# Substitutions in a nanobody directed at a polymerase beta nucleotidyltransferase domain

The target was a polymerase beta nucleotidyltransferase domain-containing protein from the Patescibacteria group, with this sequence: MSKLEKAFNLLTPKLSEAERAERMAIAVSVAQGLVNDPEWSGWITGIYVFGSTVKGKARKGSDIDLAIRTKQDFFFGMDFSFNHHRLSEDIEAAKAQLGINPKLKINPQIVAESWLANPDGQNNAEFLKELLETGILIYEK

The binder was a 113-residue nanobody (VHH), which began as: QVQLQESGGGLVQAGGSLRLSCAASGNSFSLYVMGWYRQAPGKEREFVAAIIGERYTLYADSVKGRFTISRDNAKNTVYLQMNSLKPEDTAVYYCASVPWKYWGQGTQVTVSS

A model of the two together, with the target as the first chain:
């Protein structure tokens, strides 16, 4: 943890349990928007909340981290950066439609179903194992 | 369209127990995060407990260890088991759902000394 991150943590209080419940509710509401959107509804198979929110380490400035589980063929021959950007834009639109504070960042992370079925075969195996261990599944097709 | 109806409130002596119920109807997203809040006379409504999905639970510090939130998804019902009740737990208890837009009408809990 850098000196700047340590200083930020000292100045920014941790979320109360009430605030964590509200963040989970926000995540679920945004997830509903994504899975009801025809652009994504055919491809999304699950959504998890992970990271500091679920580990009890979130602070008022922390992001809400979502893992968007998708069919493998959705991203065949894909640019993941392009799809991350598209998802981020749609998340910002959903936040706006729901009246959610625009400064509250919701960071999507795209994960293929096949990666979660065989985490040890992937370059990001440790992230995938942690997601399966500690992530909270908030949508499953 | 979410509908929430609390029951189970009443008068109880300090140290006693009550179980509140919240009968809920709505879509699976709206009912995925369910919570209990309470409001004592002259005070702002405060968070008590939440349940996310089937098992992930959060509690206010003031009730941790004494209160347990649970749900029965087959009945679309959320429960709040309140043990070791204290006079300061006296309040109207409200069931709520995500994003805390849907509230029940409340049930009175009164804890006498």
């Amino acid at each position: 943890m850098s000196k700047l991150e340590k200083a930020f943590n000292l100045l920014t209080p941790k979320l109360s349990e009430a605030e964590r419940a509200e963040r989970m509710a926000i995540a679920v509401s945004v997830a509903q928007g994504l899975v009801n959107d025809p652009e994504w509804s055919g491809w999304i198979t699950g959504i998890y909340v992970f990271g500091s929110t679920v580990k009890g380490k979130a602070r008022k400035g922390s992001d809400i981290d979502l893992a968007i589980r998708t069919k493998q063929d959705f991203f065949f021959g894909m640019d993941f950066s392009f799809n991350h950007h598209r998802l981020s834009e749609d998340i910002e639109a959903a936040k706006a439609q729901l009246g959610i504070n625009p400064k509250l960042k919701i960071n999507p992370q795209i994960v293929a179903e096949s990666w979660l079925a065989n985490p040890d075969g992937q370059n990001n195996a440790e992230f995938l194992k942690e997601l399966l261990e500690t992530g909270i599944l908030i949508y499953e097709k | 369209q979410v509908q929430l109806q609390e029951s189970g409130g009443g008068l109880v002596q300090a140290g006693g127990s009550l179980r509140l119920s919240c009968a809920a109807s709505g879509n699976s997203f709206s009912l995925y995060v369910m919570g209990w809040y309470r409001q004592a006379p002259g005070k702002e409504r405060e968070f008590v407990a939440a349940i996310i999905g089937e098992r992930y639970t959060l509690y206010a510090d003031s009730v941790k260890g004494r209160f347990t939130i649970s749900r029965d998804n087959a009945k679309n019902t959320v429960y709040l088991q309140m043990n070791s009740l204290k006079p300061e737990d006296t309040a109207v208890y409200y069931c709520a759902s995500v994003p805390w837009k849907y509230w029940g009408q409340g049930t009175q809990v009164t804890v006498s000394s």

The site centered on the target's helical surface from Glu17 to Gln32, beside Val54 and a strand carrying Ile136, Leu137 and Ile138. Its small alanines and larger nonpolar residues, Met24 and Val28, were flanked by charged Glu17 and Arg20. The starting nanobody met it with all three complementarity-determining regions (CDRs) and framework residue Phe47. Numbering runs sequentially along each chain and follows no antibody scheme.

All structures and binding outcomes here were computed, and none was measured. Each mutant was made from, and compared with, the best design so far, called the incumbent.

1. Leu58Ala, in CDR2, was predicted to lower affinity sharply. Leucine had packed against target Glu17, Arg20 and Ala21, whereas the mutant could not be placed on the target with confidence. A lone methyl group was probably too short to cover Ala21 and the aliphatic stems of its charged neighbors.

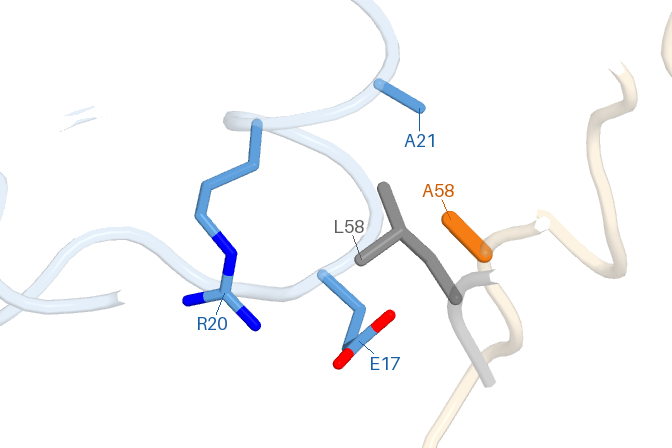
Leu58Ala beside target Glu17, Arg20 and Ala21, with the old side chain gray, the new one orange and target residues blue, as in every close-up. Each close-up shows one of several predicted models, with close polar atoms joined by dashes; some don't hold up in repeat predictions, and the text doesn't count them.

2. Leu58Met was unfavorable for predicted binding, though less so than alanine. Again no reliable pose emerged. Methionine is long and nonpolar, but its flexible chain may have held target Glu17, Arg20 and Ala21 less firmly than leucine did in this background.

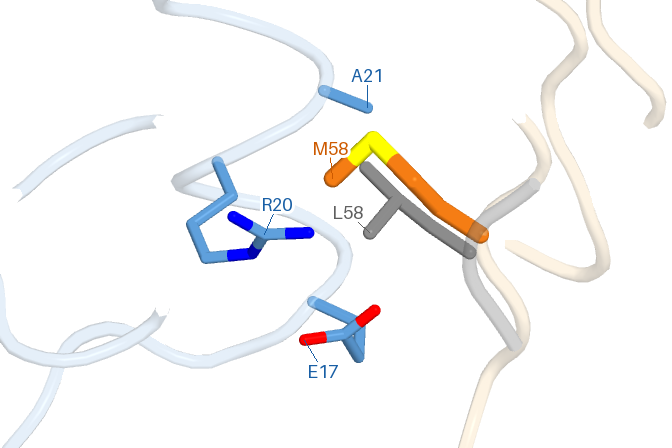
Leu58Met with target Glu17, Arg20 and Ala21.

3. The Leu58Val mutant's predicted affinity decreased steeply, and its placement was also uncertain. Valine is hydrophobic but one carbon shorter than leucine. Since both short replacements fared worse than methionine, position 58 appeared to need reach. The starting design remained the incumbent.

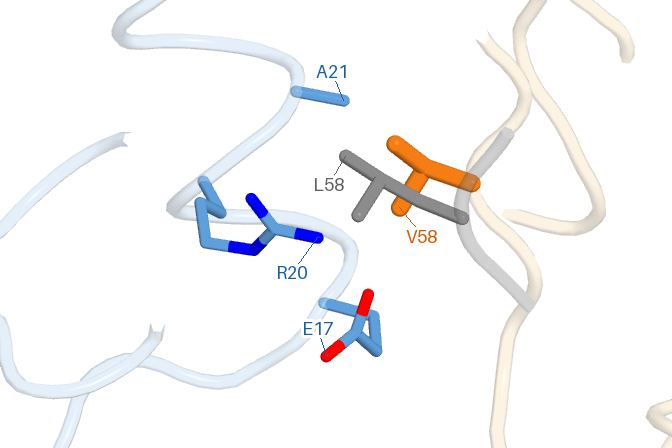
Leu58Val with target Glu17, Arg20 and Ala21.

4. Incorporating Gly53Thr, in CDR2, was expected to boost affinity, and this mutant became the incumbent. Glycine had made no consistent contact, while threonine grazed target Leu137 and Ile138. Binder Val33 gained packing on target Val28, and binder Tyr56 on Met24. In CDR1, Phe29 left target Val35 and Tyr139, and Tyr32 lost its hydrogen bond to the target's Leu137 backbone. The benefit may have come from a stiffer loop or a shifted fit more than from threonine's own light contact.

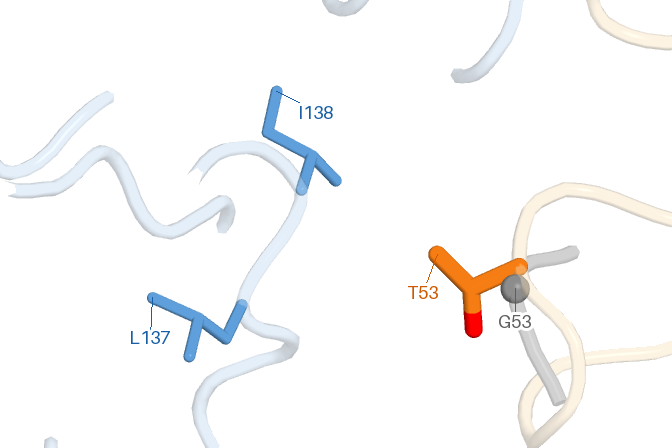
Gly53Thr near target Leu137 and Ile138.

5. According to the structural model, Val33Ile, in CDR1, decreased binding. Isoleucine kept valine's contacts with target Ala25 and Val28 and added Met24. Binder Tyr56 also gained packing on target Val54, while Leu58 packed on target Glu17 and the Tyr59 backbone hydrogen-bonded to it. These additions did not explain the decline, although the extra carbon may have crowded the helix.

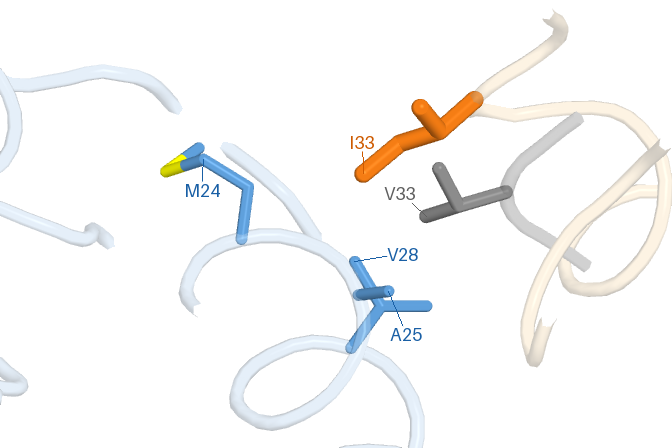
Val33Ile against target Met24, Ala25 and Val28.

6. With Tyr56Asp, in CDR2, predicted binding weakened greatly, and no dependable pose remained. Tyrosine had hydrogen-bonded to target Arg20 while packing on Met24 and Ile136. Aspartate might in principle pair with arginine, but it probably lacked the reach, and it offered a charge where the ring had covered nonpolar surface.

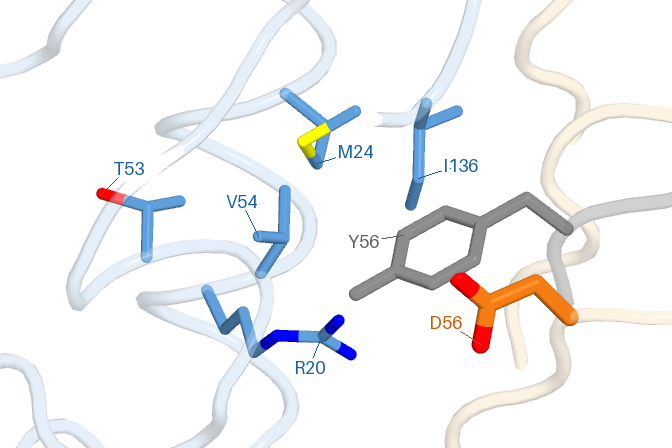
Tyr56Asp among target Arg20, Met24, Val54 and Ile136.

7. Ile52Pro, in CDR2, was classed as strongly affinity-lowering in the prediction. Isoleucine had rested on target Met24; the mutant had no well-defined position on the target. Proline restricts the backbone and lacks an amide hydrogen, so it may have distorted CDR2 as well as disturbing that contact.

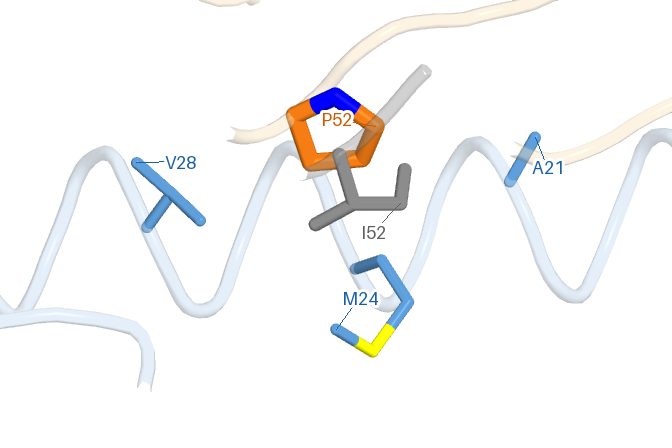
Ile52Pro near target Ala21, Met24 and Val28.

8. Leu58Met+Trp100Phe was favorable for predicted binding and became the incumbent. Methionine packed on target Arg20 and Ala21, as leucine had. In CDR3, tryptophan had touched target Ala21, whereas the smaller phenylalanine found no steady partner. Leu58Met alone had been unfavorable, which might suggest that removing tryptophan's bulk helped. That earlier test preceded Gly53Thr, however, so neither substitution could be credited separately.

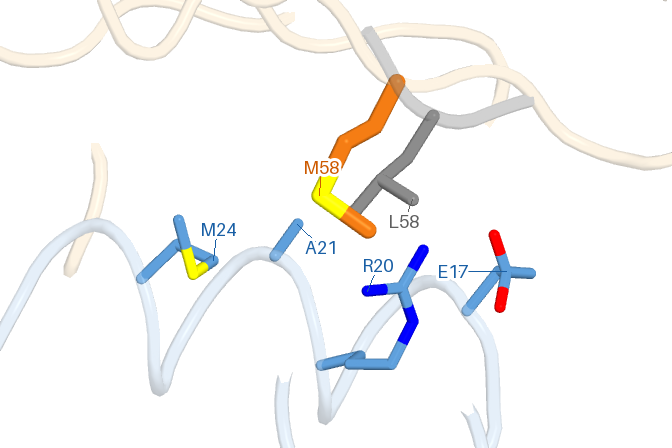
Leu58Met with target Glu17, Arg20, Ala21 and Met24.

9. The Pro99Ala mutant's predicted affinity increased, and it was carried forward. In CDR3, proline had packed on target Ala25 and Ile26, while alanine kept only Ala25. Since the gain came with less contact, a freer backbone may have let the loop settle more comfortably against the helix.

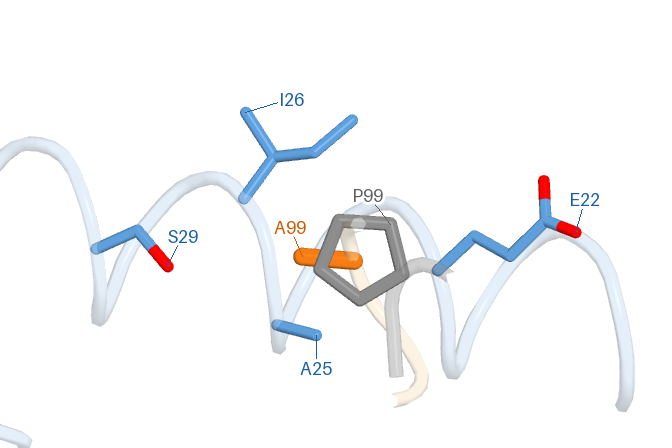
Pro99Ala beside target Glu22, Ala25, Ile26 and Ser29.

10. Incorporating Tyr32Ile+Tyr59His was expected to leave affinity about the same, and the incumbent stayed. In CDR1, isoleucine kept tyrosine's packing on target Gln32 and added Val28. In CDR2, histidine only brushed target Glu17, as tyrosine had. Binder Phe29 gained contact with target Gln32 and Gly33, and the binder's Asp61 backbone hydrogen-bonded to target Glu17. Neither tyrosine seemed essential, although opposing effects could have canceled.

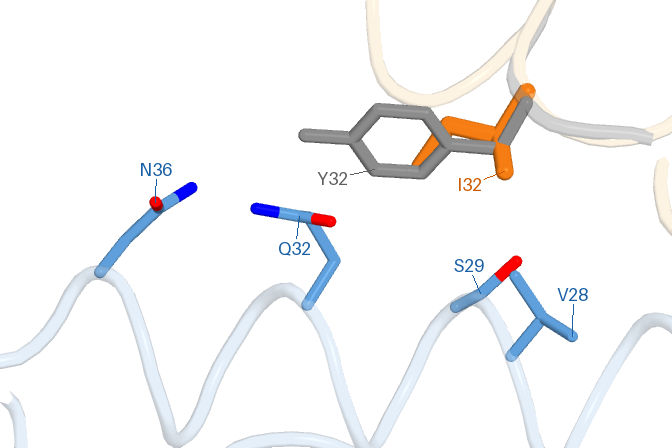
Tyr32Ile near target Val28, Ser29, Gln32 and Asn36.

11. According to the structural model, Phe29Ile+Ile52Val increased binding, making this mutant the incumbent. Binder Phe29 had packed on target Leu98, but isoleucine made no lasting contact. Valine preserved position 52's packing on target Met24 with one carbon fewer. Binder Thr53 lost its packing on target Ile138, and Ala99 loosened from Ala25. The contacts gave no clear reason for the gain; less bulk at either position may have eased the fit.

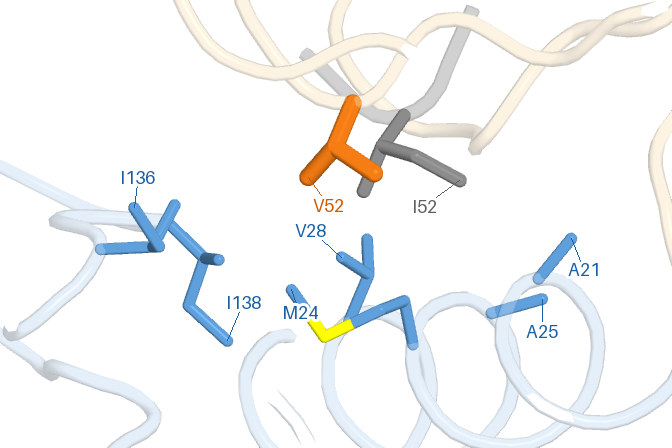
Ile52Val among target Ala21, Met24, Val28 and Ile138.

12. With Ser30Leu+Val52Ile, predicted binding weakened. Neither serine nor leucine at CDR1 position 30 engaged the target steadily, and isoleucine packed on target Met24 as valine had. Binder Tyr32 gained target Gln32 and Thr53 regained Ile138, but binder Val98 lost target Glu22. Binder Asp61 also came close to the like charge of target Glu17, so repulsion may have contributed.

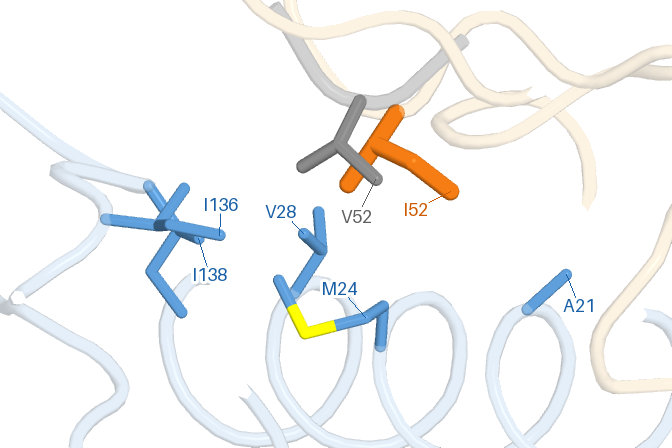
Val52Ile near target Met24, Val28, Ile136 and Ile138.

13. Tyr32Leu+Val52Ile was classed as affinity-lowering in the prediction. Position 32 had no regular contact with either side chain, and position 52 stayed on target Met24. Binder Thr53 and Ala99 regained packing on target Ile138 and Ala25, respectively, while binder Val98 lost target Ala21 and Phe100 lost Ser29. As in the preceding mutant, isoleucine at 52 accompanied a weaker CDR3 contact, though its own effect was not isolated.

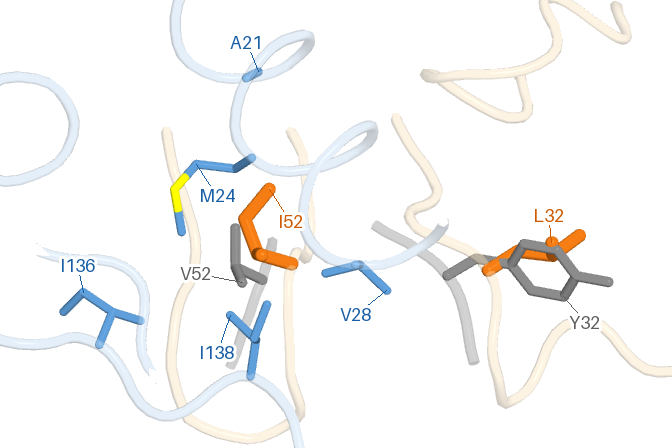
Tyr32Leu+Val52Ile, with target Ala21, Met24, Val28 and Ile138.

14. Val52Ile+Val98Pro was highly unfavorable for predicted binding. In CDR3, Val98 had packed on target Ala21, Glu22 and Ala25, and proline held none of them. Binder Phe100 also left target Ser29. Isoleucine stayed on target Met24 and binder Thr53 regained Ile138, but this apparently could not offset the loss of CDR3 packing.

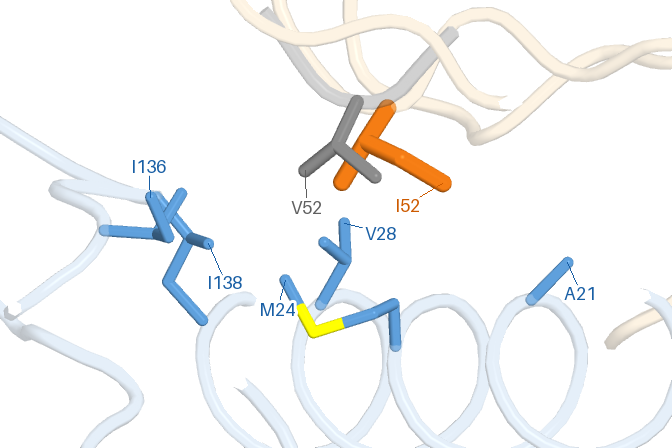
Val52Ile beside target Ala21, Met24, Ile136 and Ile138.

15. The Val33Met+Phe100Trp mutant's predicted affinity decreased sharply. Methionine added target Ala21 and Met24 to valine's Ala25 and Val28. Phenylalanine, which in this incumbent lay on target Ser29 and Leu98, gave way to a tryptophan on Ala25. Binder Tyr32 gained target Gln32, but binder Val98 lost all its packing on the helix. The two larger side chains plausibly crowded it out, though their shares could not be separated.

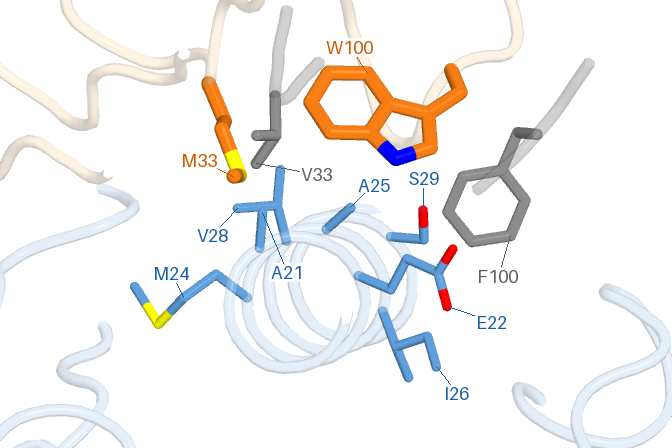
Val33Met+Phe100Trp along target Ala21, Met24, Ala25, Val28 and Ser29.

16. Incorporating Tyr56Trp+Ala99Gly was expected to reduce affinity. Tryptophan packed on target Arg20, Met24, Val54 and Ile136, but lost tyrosine's hydrogen bonds to Arg20 and the Val54 backbone. Glycine gave up alanine's light touch on target Glu22 and Ala25. Binder Phe100 left target Ser29, while the binder's Leu31 backbone gained a hydrogen bond to target Gln32. The missing hydroxyl, a floppier CDR3, or both could have been responsible.

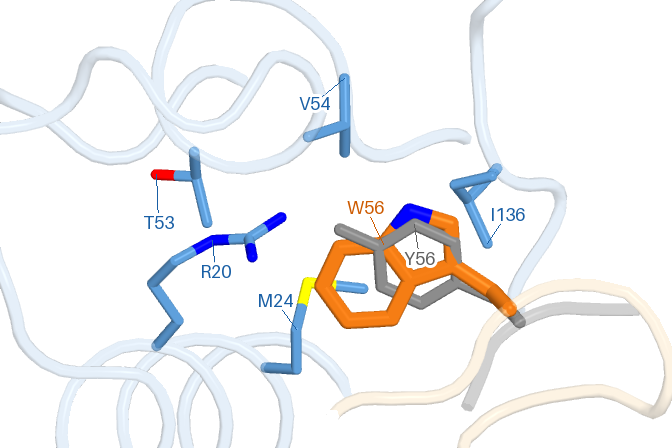
Tyr56Trp among target Arg20, Met24, Val54 and Ile136.

17. According to the structural model, Ala99Ser left binding essentially unaffected, and the incumbent was retained. Alanine had only skimmed target Glu22 and Ala25; serine packed on Ala25 and hydrogen-bonded to target Ser29. Binder Phe100 lost its contact with that same Ser29, so one interaction may simply have replaced another.

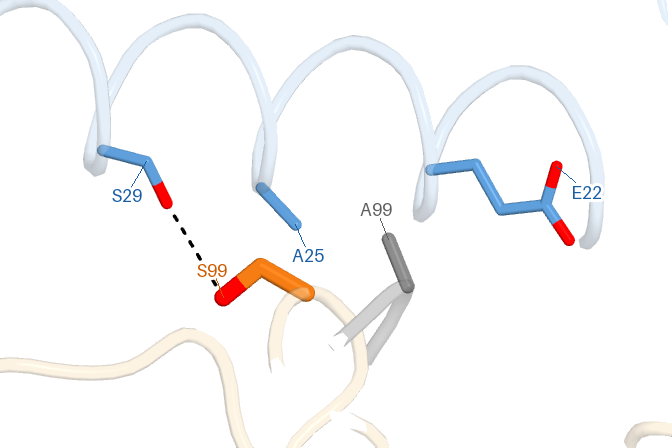
Ala99Ser with target Glu22, Ala25 and Ser29.

18. With Val98Pro, predicted binding weakened. Proline again lost valine's packing on target Ala21, Glu22 and Ala25, and a closer contact between binder Ala99 and target Ala25 did not compensate. This single substitution supported a role for the binder's Val98. The decline was smaller than with Val52Ile+Val98Pro, suggesting that isoleucine at 52 carried a cost of its own.

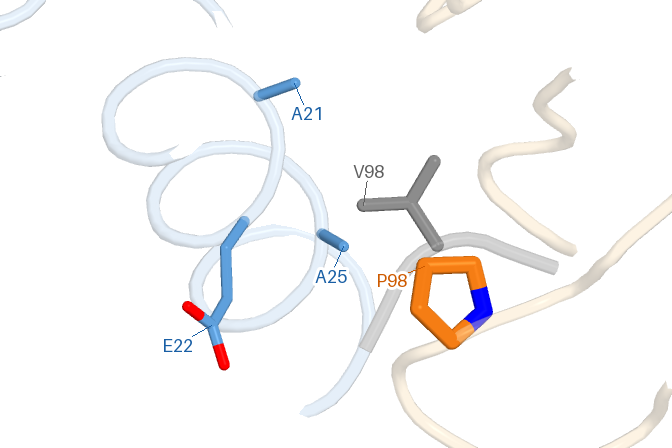
Val98Pro facing target Ala21, Glu22 and Ala25.

The best design overall was mutant 11, which carried Phe29Ile+Ile52Val+Gly53Thr+Leu58Met+Pro99Ala+Trp100Phe. It was predicted to bind far better than the starting nanobody, with a confidently modeled interface.

Its sequence was: QVQLQESGGGLVQAGGSLRLSCAASGNSISLYVMGWYRQAPGKEREFVAAIVTERYTMYADSVKGRFTISRDNAKNTVYLQMNSLKPEDTAVYYCASVAFKYWGQGTQVTVSS

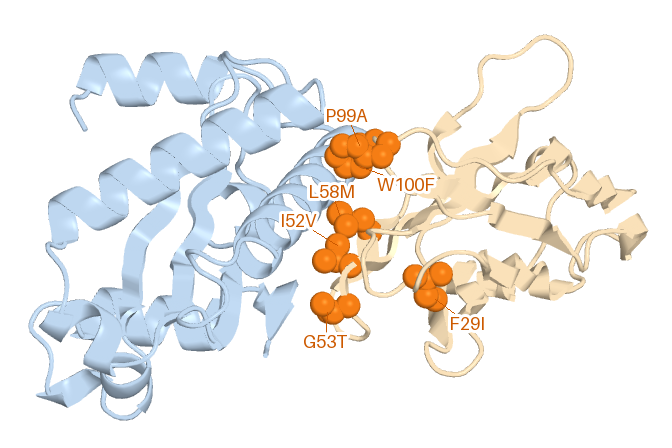
The final complex, with the target pale blue, the binder pale orange and the side chains that differ from the start shown as orange spheres.

The predictions favored a binder that covered the target helix with nonpolar side chains of well-matched size. Binder Val33 lay on target Ala25 and Val28, Val52 on Met24, and Val98 on Ala21, Glu22 and Ala25, with compact valine preferred at all three. Position 58 called for a longer nonpolar chain, leucine or, in the later background, methionine, to span target Glu17, Arg20, Ala21 and Met24. Position 56 suited tyrosine, whose ring covered target Met24 and Ile136 and which hydrogen-bonded to Arg20 and the Val54 backbone. Binder Phe47, never varied, packed on target Glu17, Ala18 and Ala21, while Phe100 reached target Ser29 and Leu98. Threonine was favored over glycine at binder position 53, and a small alanine or serine at 99.

The predictions disfavored shortening position 58, placing aspartate at 56, and having proline at 52, 98 or 99. They also weighed against enlarging 33, 52 or 100, although the evidence for 52 and 100 came from combined substitutions. Above all, they favored a close fit that preserved CDR2 and CDR3 packing on the helix over added bulk or extra contacts.